The target is DNA polymerase alpha/epsilon subunit B from Enterobacterales.

Target sequence: MSKYDELRMAVSSLVTAEDIYWEKLYDAYFNFQANFREFLGLTNEKAVDSKGKTVPILMTGLYDPSSKQIIPTAPPALPKEDRKLCFQFLLNLCSYETDDIQIRKLINVKVRRHGDEYYFEFEGFPSEIKCYEIDGNVDMTPLFEAVHSALITKLNVRN

Starting minibinder sequence: NREERREKKRIFAELMFGYADRQGWAAARAALREQIRIAQNAGDANSDSLQFFIRVLKSTLEQIQ

Structure prediction before any mutation:
Amino acid sequence: MSKYDELRMAVSSLVTAEDIYWEKLYDAYFNFQANFREFLGLTNEKAVDSKGKTVPILMTGLYDPSSKQIIPTAPPALPKEDRKLCFQFLLNLCSYETDDIQIRKLINVKVRRHGDEYYFEFEGFPSEIKCYEIDGNVDMTPLFEAVHSALITKLNVRN
Amino acid sequence: NREERREKKRIFAELMFGYADRQGWAAARAALREQIRIAQNAGDANSDSLQFFIRVLKSTLEQIQ
């Protein structure tokens, strides 16, 4: 094996590691919608927008300002900031009395990883939230608890 | 793994059909074409994950037509 072949082997390992890095972030994003719905206890609930149209409570993807809607977005089409995968979610909040949307919360999320540790950040929260991969799935409960707590706090300040 | 990928493909298509119903089928097709363009230009032609998501996008676009 030549010295150049040794460099080629190292480059091949680096390329493989890079693919795995992004693939795992893609999976975390792709599972975010379902996992957050489960955390919130959502099943078939829908909301009604100002035009009378039925819309989901939670949508994940990229927000389009012209349509004011989340566009479902495949992971490779999501923006990247250095080593962070960037996406958004929209949460439609209703009161107990009606399915009419009272509040729309659009939140930017970014995620990076190191090994089995995933570091999430969301708009308006000062620190990264660490989540662990367990049995091939990222346990996002710490993220969801932080988002939920932050939203409750903001809603209480408004009243 | 294959079963998980089939489920991810189904979920994405379902979400895009919902978007199309709310915003218009032309808007949904345009969004899918843009995402395909971005994914094809991602620069990692050997990534199995990238090729899977390109297939998801193309399959969804075909279903919307």

All structures and binding outcomes here are computed predictions, not measurements.

In the starting design, the initial reference, binder Phe12 rests against target Phe30, Pro72, Thr73 and Ala74, and binder Ser49 against target Glu23. Should Phe12Gln with Ser49Leu go into the affinity-maturation round?

No; the pair is predicted to undermine binding severely. No reliable bound structure emerges, perhaps because polar glutamine replaces a ring on a largely nonpolar patch, though the leucine may contribute.

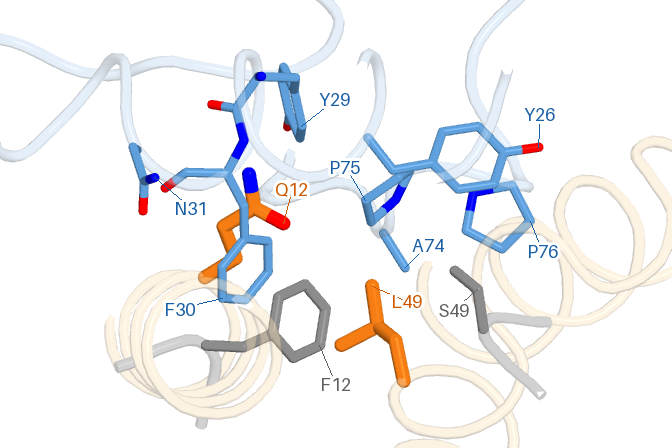
Phe12Gln and Ser49Leu are overlaid on the reference pose near target Tyr26, Phe30 and Ala74, with old side chains gray, new ones orange and target residues blue. The close-ups each come from a single predicted structure, whose polar contacts are dashed; the text goes by what most predictions agree on, which may be fewer bonds.

Binder Lys8 forms a salt bridge with target Asp27 and touches Phe30, while binder Gln35 hydrogen-bonds to the target backbone at Pro72 and Ala74. In which direction do Lys8Ser and Gln35Tyr push binding?

Sharply downward, by prediction, leaving the binder's placement uncertain. Serine cannot form the salt bridge, and tyrosine probably cannot reproduce the amide's hydrogen bonds.

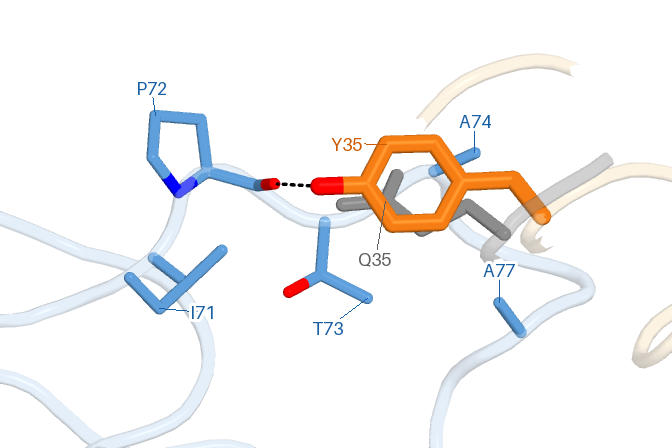
Gln35Tyr is shown beside target Pro72, Thr73 and Ala74.

Binder Phe12 and Leu57 both touch target Ala74, from the first and third helices. Would ordering Phe12Leu with Leu57Val give me a better binder than I have now?

No, a much worse one is expected, with no dependable pose. Both side chains stay hydrophobic but shrink, suggesting that size and shape matter here too.

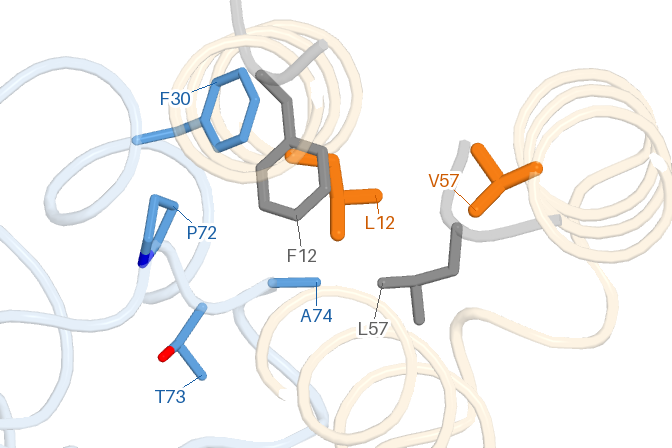
Phe12Leu and Leu57Val are overlaid on the reference pose near target Phe30 and Ala74.

Binder Lys8 pairs with target Asp27, and binder Met16 lies against target Pro72. Does the variant with Lys8Tyr and Met16Asn bind less well than the reference?

Yes, far less well in the prediction, and its contacts are unresolved. Losing a positive charge, nonpolar cover for the proline, or both could be responsible.

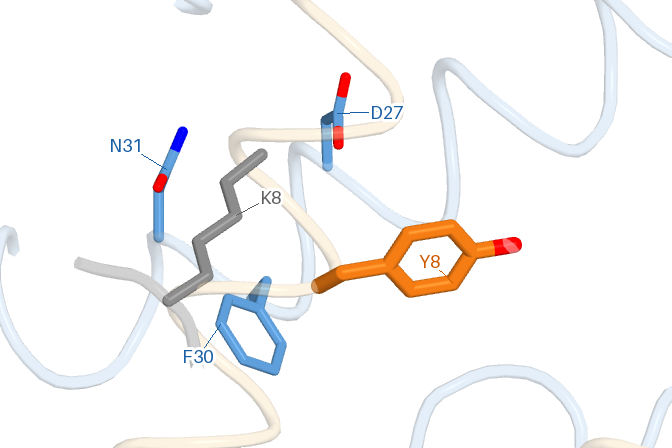
Lys8Tyr is placed on the reference pose beside target Asp27 and Phe30.

On the binder's first helix, Leu15 meets target Pro72, and Tyr19 covers target Ile70, Ile71 and Pro72. Do Leu15Gln and Tyr19Asn belong in the maturation round?

No; computed binding falls steeply, and no clear docking remains. Two polar amides probably make poor partners for this hydrophobic stretch.

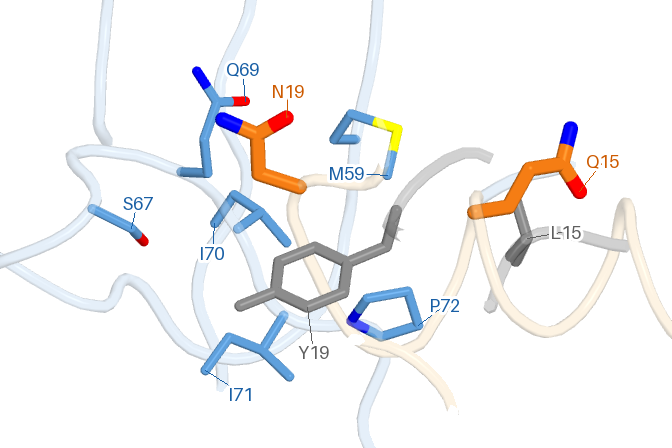
Tyr19Asn and Leu15Gln are set on the reference pose by target Ile70, Ile71 and Pro72.

Binder Phe12 spans target Phe30 and the Pro72 loop, while binder Gln23 touches target Gln69. Which way do Phe12Asp and Gln23His move binding?

Predicted binding drops a long way, without a trustworthy pose. Burying aspartate's charge where the ring sat is a likely cost, although the histidine's effect cannot be separated.

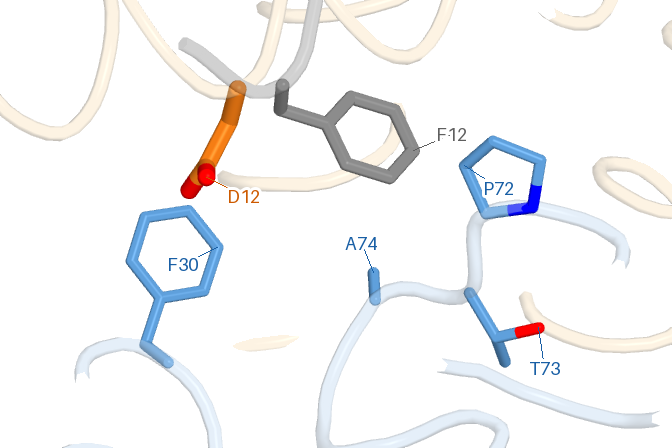
Phe12Asp is overlaid on the reference pose near target Phe30 and Pro72.

Binder Lys8 engages target Asp27, and Gln35, on the binder's second helix, holds the target loop's backbone. Would Lys8Arg with Gln35Met get me a better binder?

No, the prediction is a far worse one whose position is unclear. Arginine keeps the charge, so suspicion falls on methionine, whose side chain cannot donate hydrogen bonds, but neither change is tested alone.

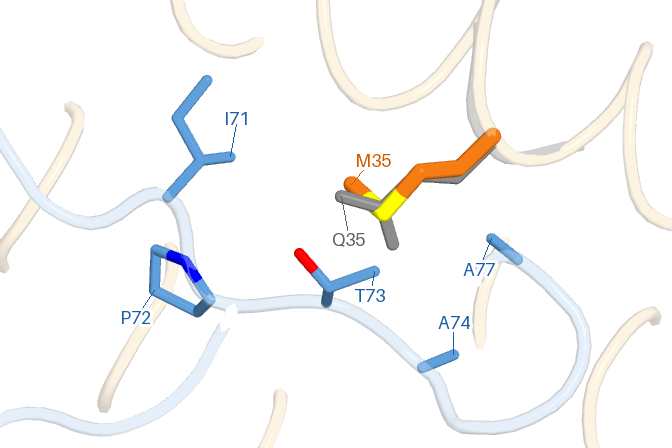
Gln35Met appears with target Pro72, Ala74 and Ala77.

Binder Arg22, on the first helix, leans on target Val55 and Pro56, and binder Ser49, on the third, on target Glu23. Does the variant with Arg22Tyr and Ser49Glu bind less well than the reference?

No, it is predicted to bind better and becomes the reference. Binder Tyr22 hydrogen-bonds to target Asp49 and Gln69, nestles against them and against Lys53 and Val55, and makes a backbone hydrogen bond with Lys53. Binder Glu49 still touches target Glu23, but sits near its negative charge and that of Asp27, so the tyrosine's network is the likelier source of the gain. Elsewhere, binder Ile11 takes over from Phe12 in touching target Phe30, while binder Tyr19 and Gln23 ease away from target Ile70 and Gln69, respectively.

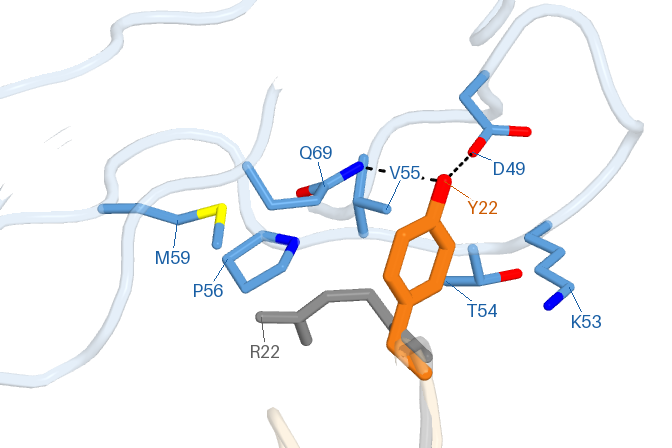
Arg22Tyr is shown among target Asp49, Lys53, Val55 and Gln69.

Binder Ile38 contacts target Ala77, and Ala45, in a binder loop, only grazes target Asp19. Should Ile38Ala and Ala45Gln go into maturation?

They are optional; predicted binding is about the same, and the reference stays. Binder Ala38 still reaches target Ala77, and binder Gln45 finds no lasting partner, while binder Asp44 comes near the like-charged target Asp19. Isoleucine's bulk appears dispensable here.

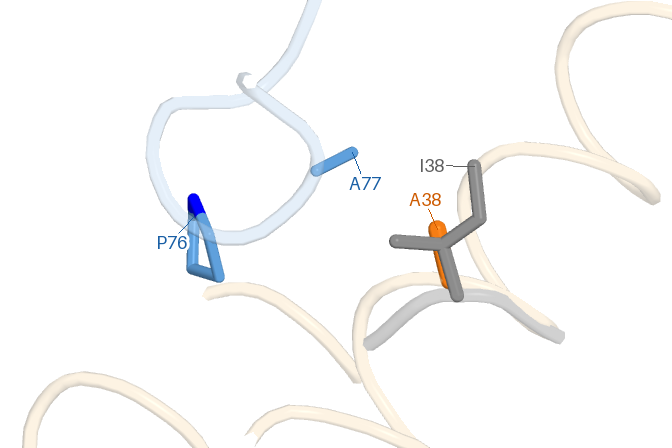
Ile38Ala appears beside target Pro76 and Ala77.

Binder Lys8 meets target Asp27 and Phe30, and binder Phe12 lines the target loop from Pro72 to Ala74. In which direction do Lys8Leu and Phe12Asp push binding?

Steeply downward in the calculation, with no settled arrangement. The pair removes a salt bridge and probably puts an acid in nonpolar surroundings.

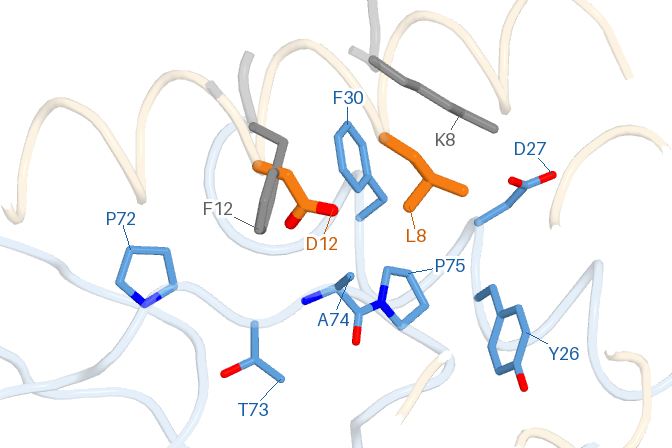
Phe12Asp and Lys8Leu are set on the reference pose near target Asp27, Phe30 and Pro72.

Binder Gln35 bonds to target Pro72 and Ala74, and binder Leu50 rests on target Pro76. Would ordering Gln35Tyr with Leu50Tyr improve on my current binder?

No, expect a much weaker one that cannot be placed reliably. Two bulky rings may crowd this surface, besides sacrificing the glutamine's hydrogen bonds.

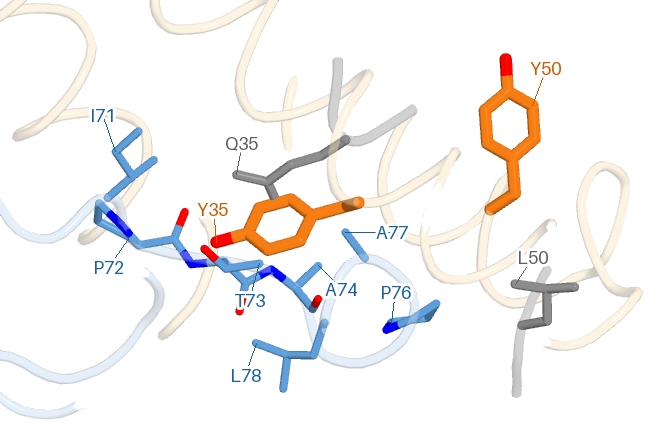
Gln35Tyr and Leu50Tyr are overlaid on the reference pose near target Pro72, Ala74 and Pro76.

Binder Tyr22 hydrogen-bonds to target Asp49 and Gln69, while binder Glu49 lies near target Glu23 and Asp27. Does the variant with Tyr22Met and Glu49Asp bind less well than the reference?

Yes, modelled binding is far weaker and the geometry doubtful. Methionine lacks the ring and hydroxyl, while aspartate presumably preserves the charge repulsion.

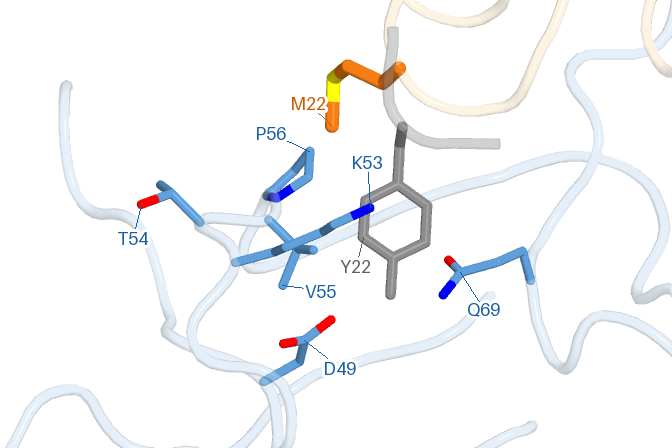
Tyr22Met is placed on the reference pose among target Asp49, Val55 and Gln69.

Binder Lys8 bridges to target Asp27, whereas binder Gln23 now just brushes target Ser67 and Gln69. Are Lys8Ile and Gln23Ser worth taking into maturation?

No; they are predicted to damage binding badly, and no credible complex results. Given the glutamine's marginal contact, the lost salt bridge is the more plausible cause.

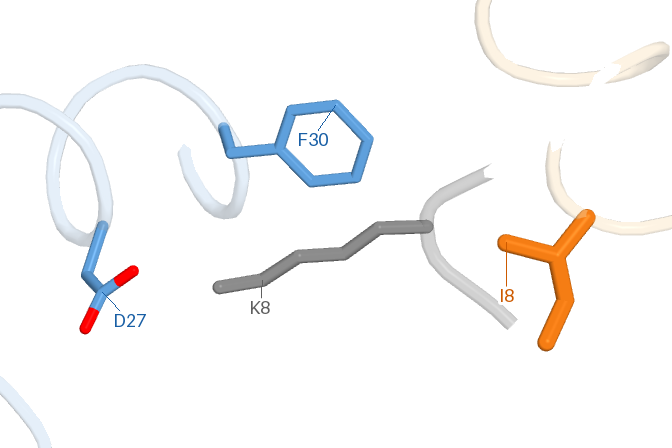
Lys8Ile is set on the reference pose beside target Asp27 and Phe30.

On the binder's third helix, Phe53 fits against target Phe30, Pro75 and Pro76, and Leu57 against target Ala74. Where do Phe53Val and Leu57Asp send binding?

Far downward, according to a prediction that leaves the pose undetermined. Valine probably underfills the ring's space, and aspartate brings charge to a nonpolar contact.

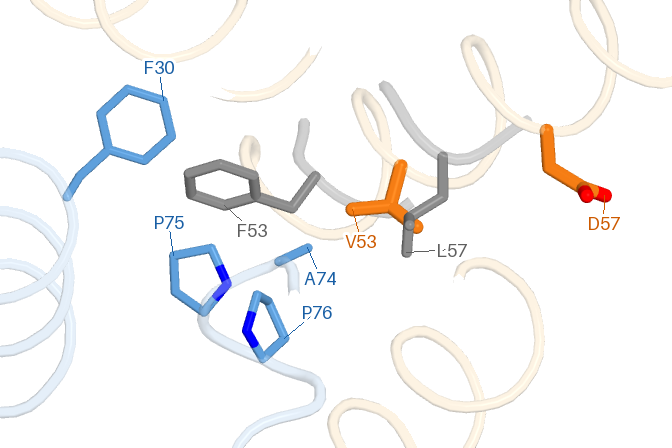
Phe53Val and Leu57Asp are overlaid on the reference pose near target Phe30, Ala74 and Pro75.

Binder Tyr19 covers target Ile71 and Pro72, and binder Phe53 touches target Phe30, Pro75 and Pro76. Would ordering Tyr19Trp with Phe53Ala give me a better binder?

No, a far worse one is predicted. Binder Trp19 keeps both contacts and adds a hydrogen bond to the backbone of target Ile70. However, binder Ala53 reaches only target Pro76, and binder Ile11 loses target Phe30. The lost packing seems to outweigh any benefit from the new bond.

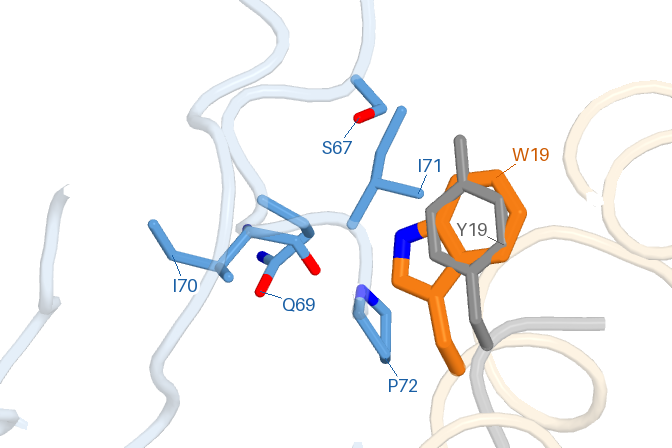
Tyr19Trp is shown with target Ile70, Ile71 and Pro72.

Binder Phe12 and Gln35 both engage the target loop from Pro72 to Ala74. Does the variant with Phe12Tyr and Gln35His bind less well than the reference?

Yes, much less well by computation, with no contacts that can be trusted. The added hydroxyl may not fit, or histidine may miss glutamine's hydrogen-bonding geometry.

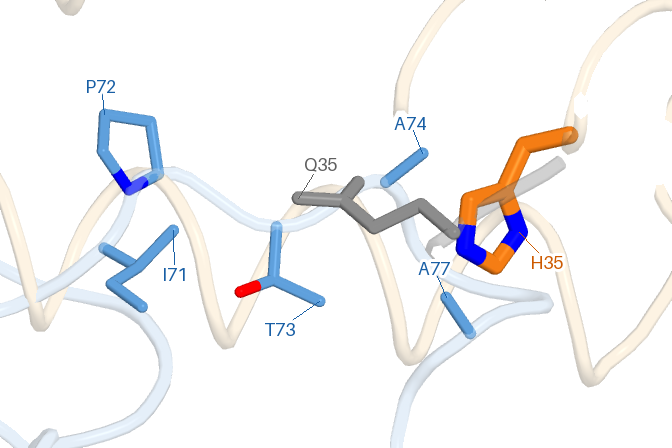
Gln35His is placed on the reference pose near target Pro72, Thr73 and Ala74.

Binder Glu49 sits by target Glu23 and Asp27, and binder Phe53 by target Phe30, Pro75 and Pro76. Should Glu49Ser and Phe53Trp go into the affinity-maturation round?

Yes; they are predicted to boost binding, and this variant becomes the reference. Binder Ser49 touches target Glu23 without the like charge, binder Trp53 keeps all three of phenylalanine's partners, and binder Phe12 regains target Phe30. Relief of repulsion, a broader ring, or both may explain the gain.

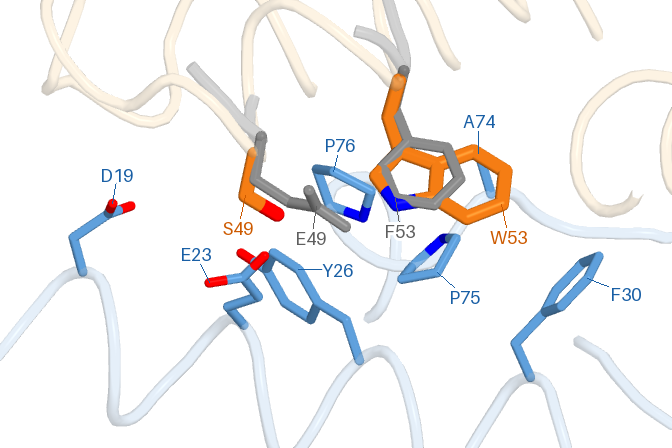
Phe53Trp and Glu49Ser appear with target Glu23, Phe30, Pro75 and Pro76.

Which design is best overall? This last variant, which is predicted to bind far better than the start. With binder position 49 back to serine, it differs only by Arg22Tyr and Phe53Trp.

Final sequence: NREERREKKRIFAELMFGYADYQGWAAARAALREQIRIAQNAGDANSDSLQFWIRVLKSTLEQIQ

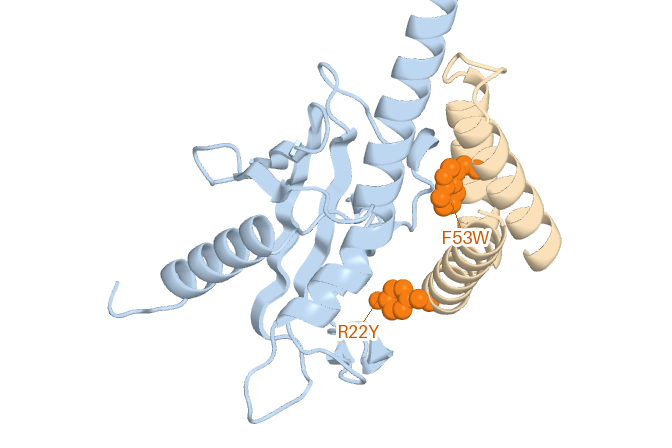
The whole final complex shows the target in pale blue, the binder in pale orange and side chains differing from the start as orange spheres.

What does this target want from a binder?

Changes came in pairs, so individual roles are inferred. The predictions favor hydrophobic cover over target Phe30 and the stretch from Ile71 to Pro76, supplied by aromatic rings at binder positions 12, 19 and 53 and supported by binder Leu15, Met16, Leu50 and Leu57. They also favor three polar anchors on the binder: Lys8 for target Asp27, Gln35 for the target loop's backbone, and Tyr22 for target Asp49 and Gln69.

Binder position 38 can apparently be small, and position 49, facing target acids, is probably best left as a neutral serine. The predictions argue against shrinking the central rings, putting polar or charged groups into nonpolar contacts, and replacing the anchors.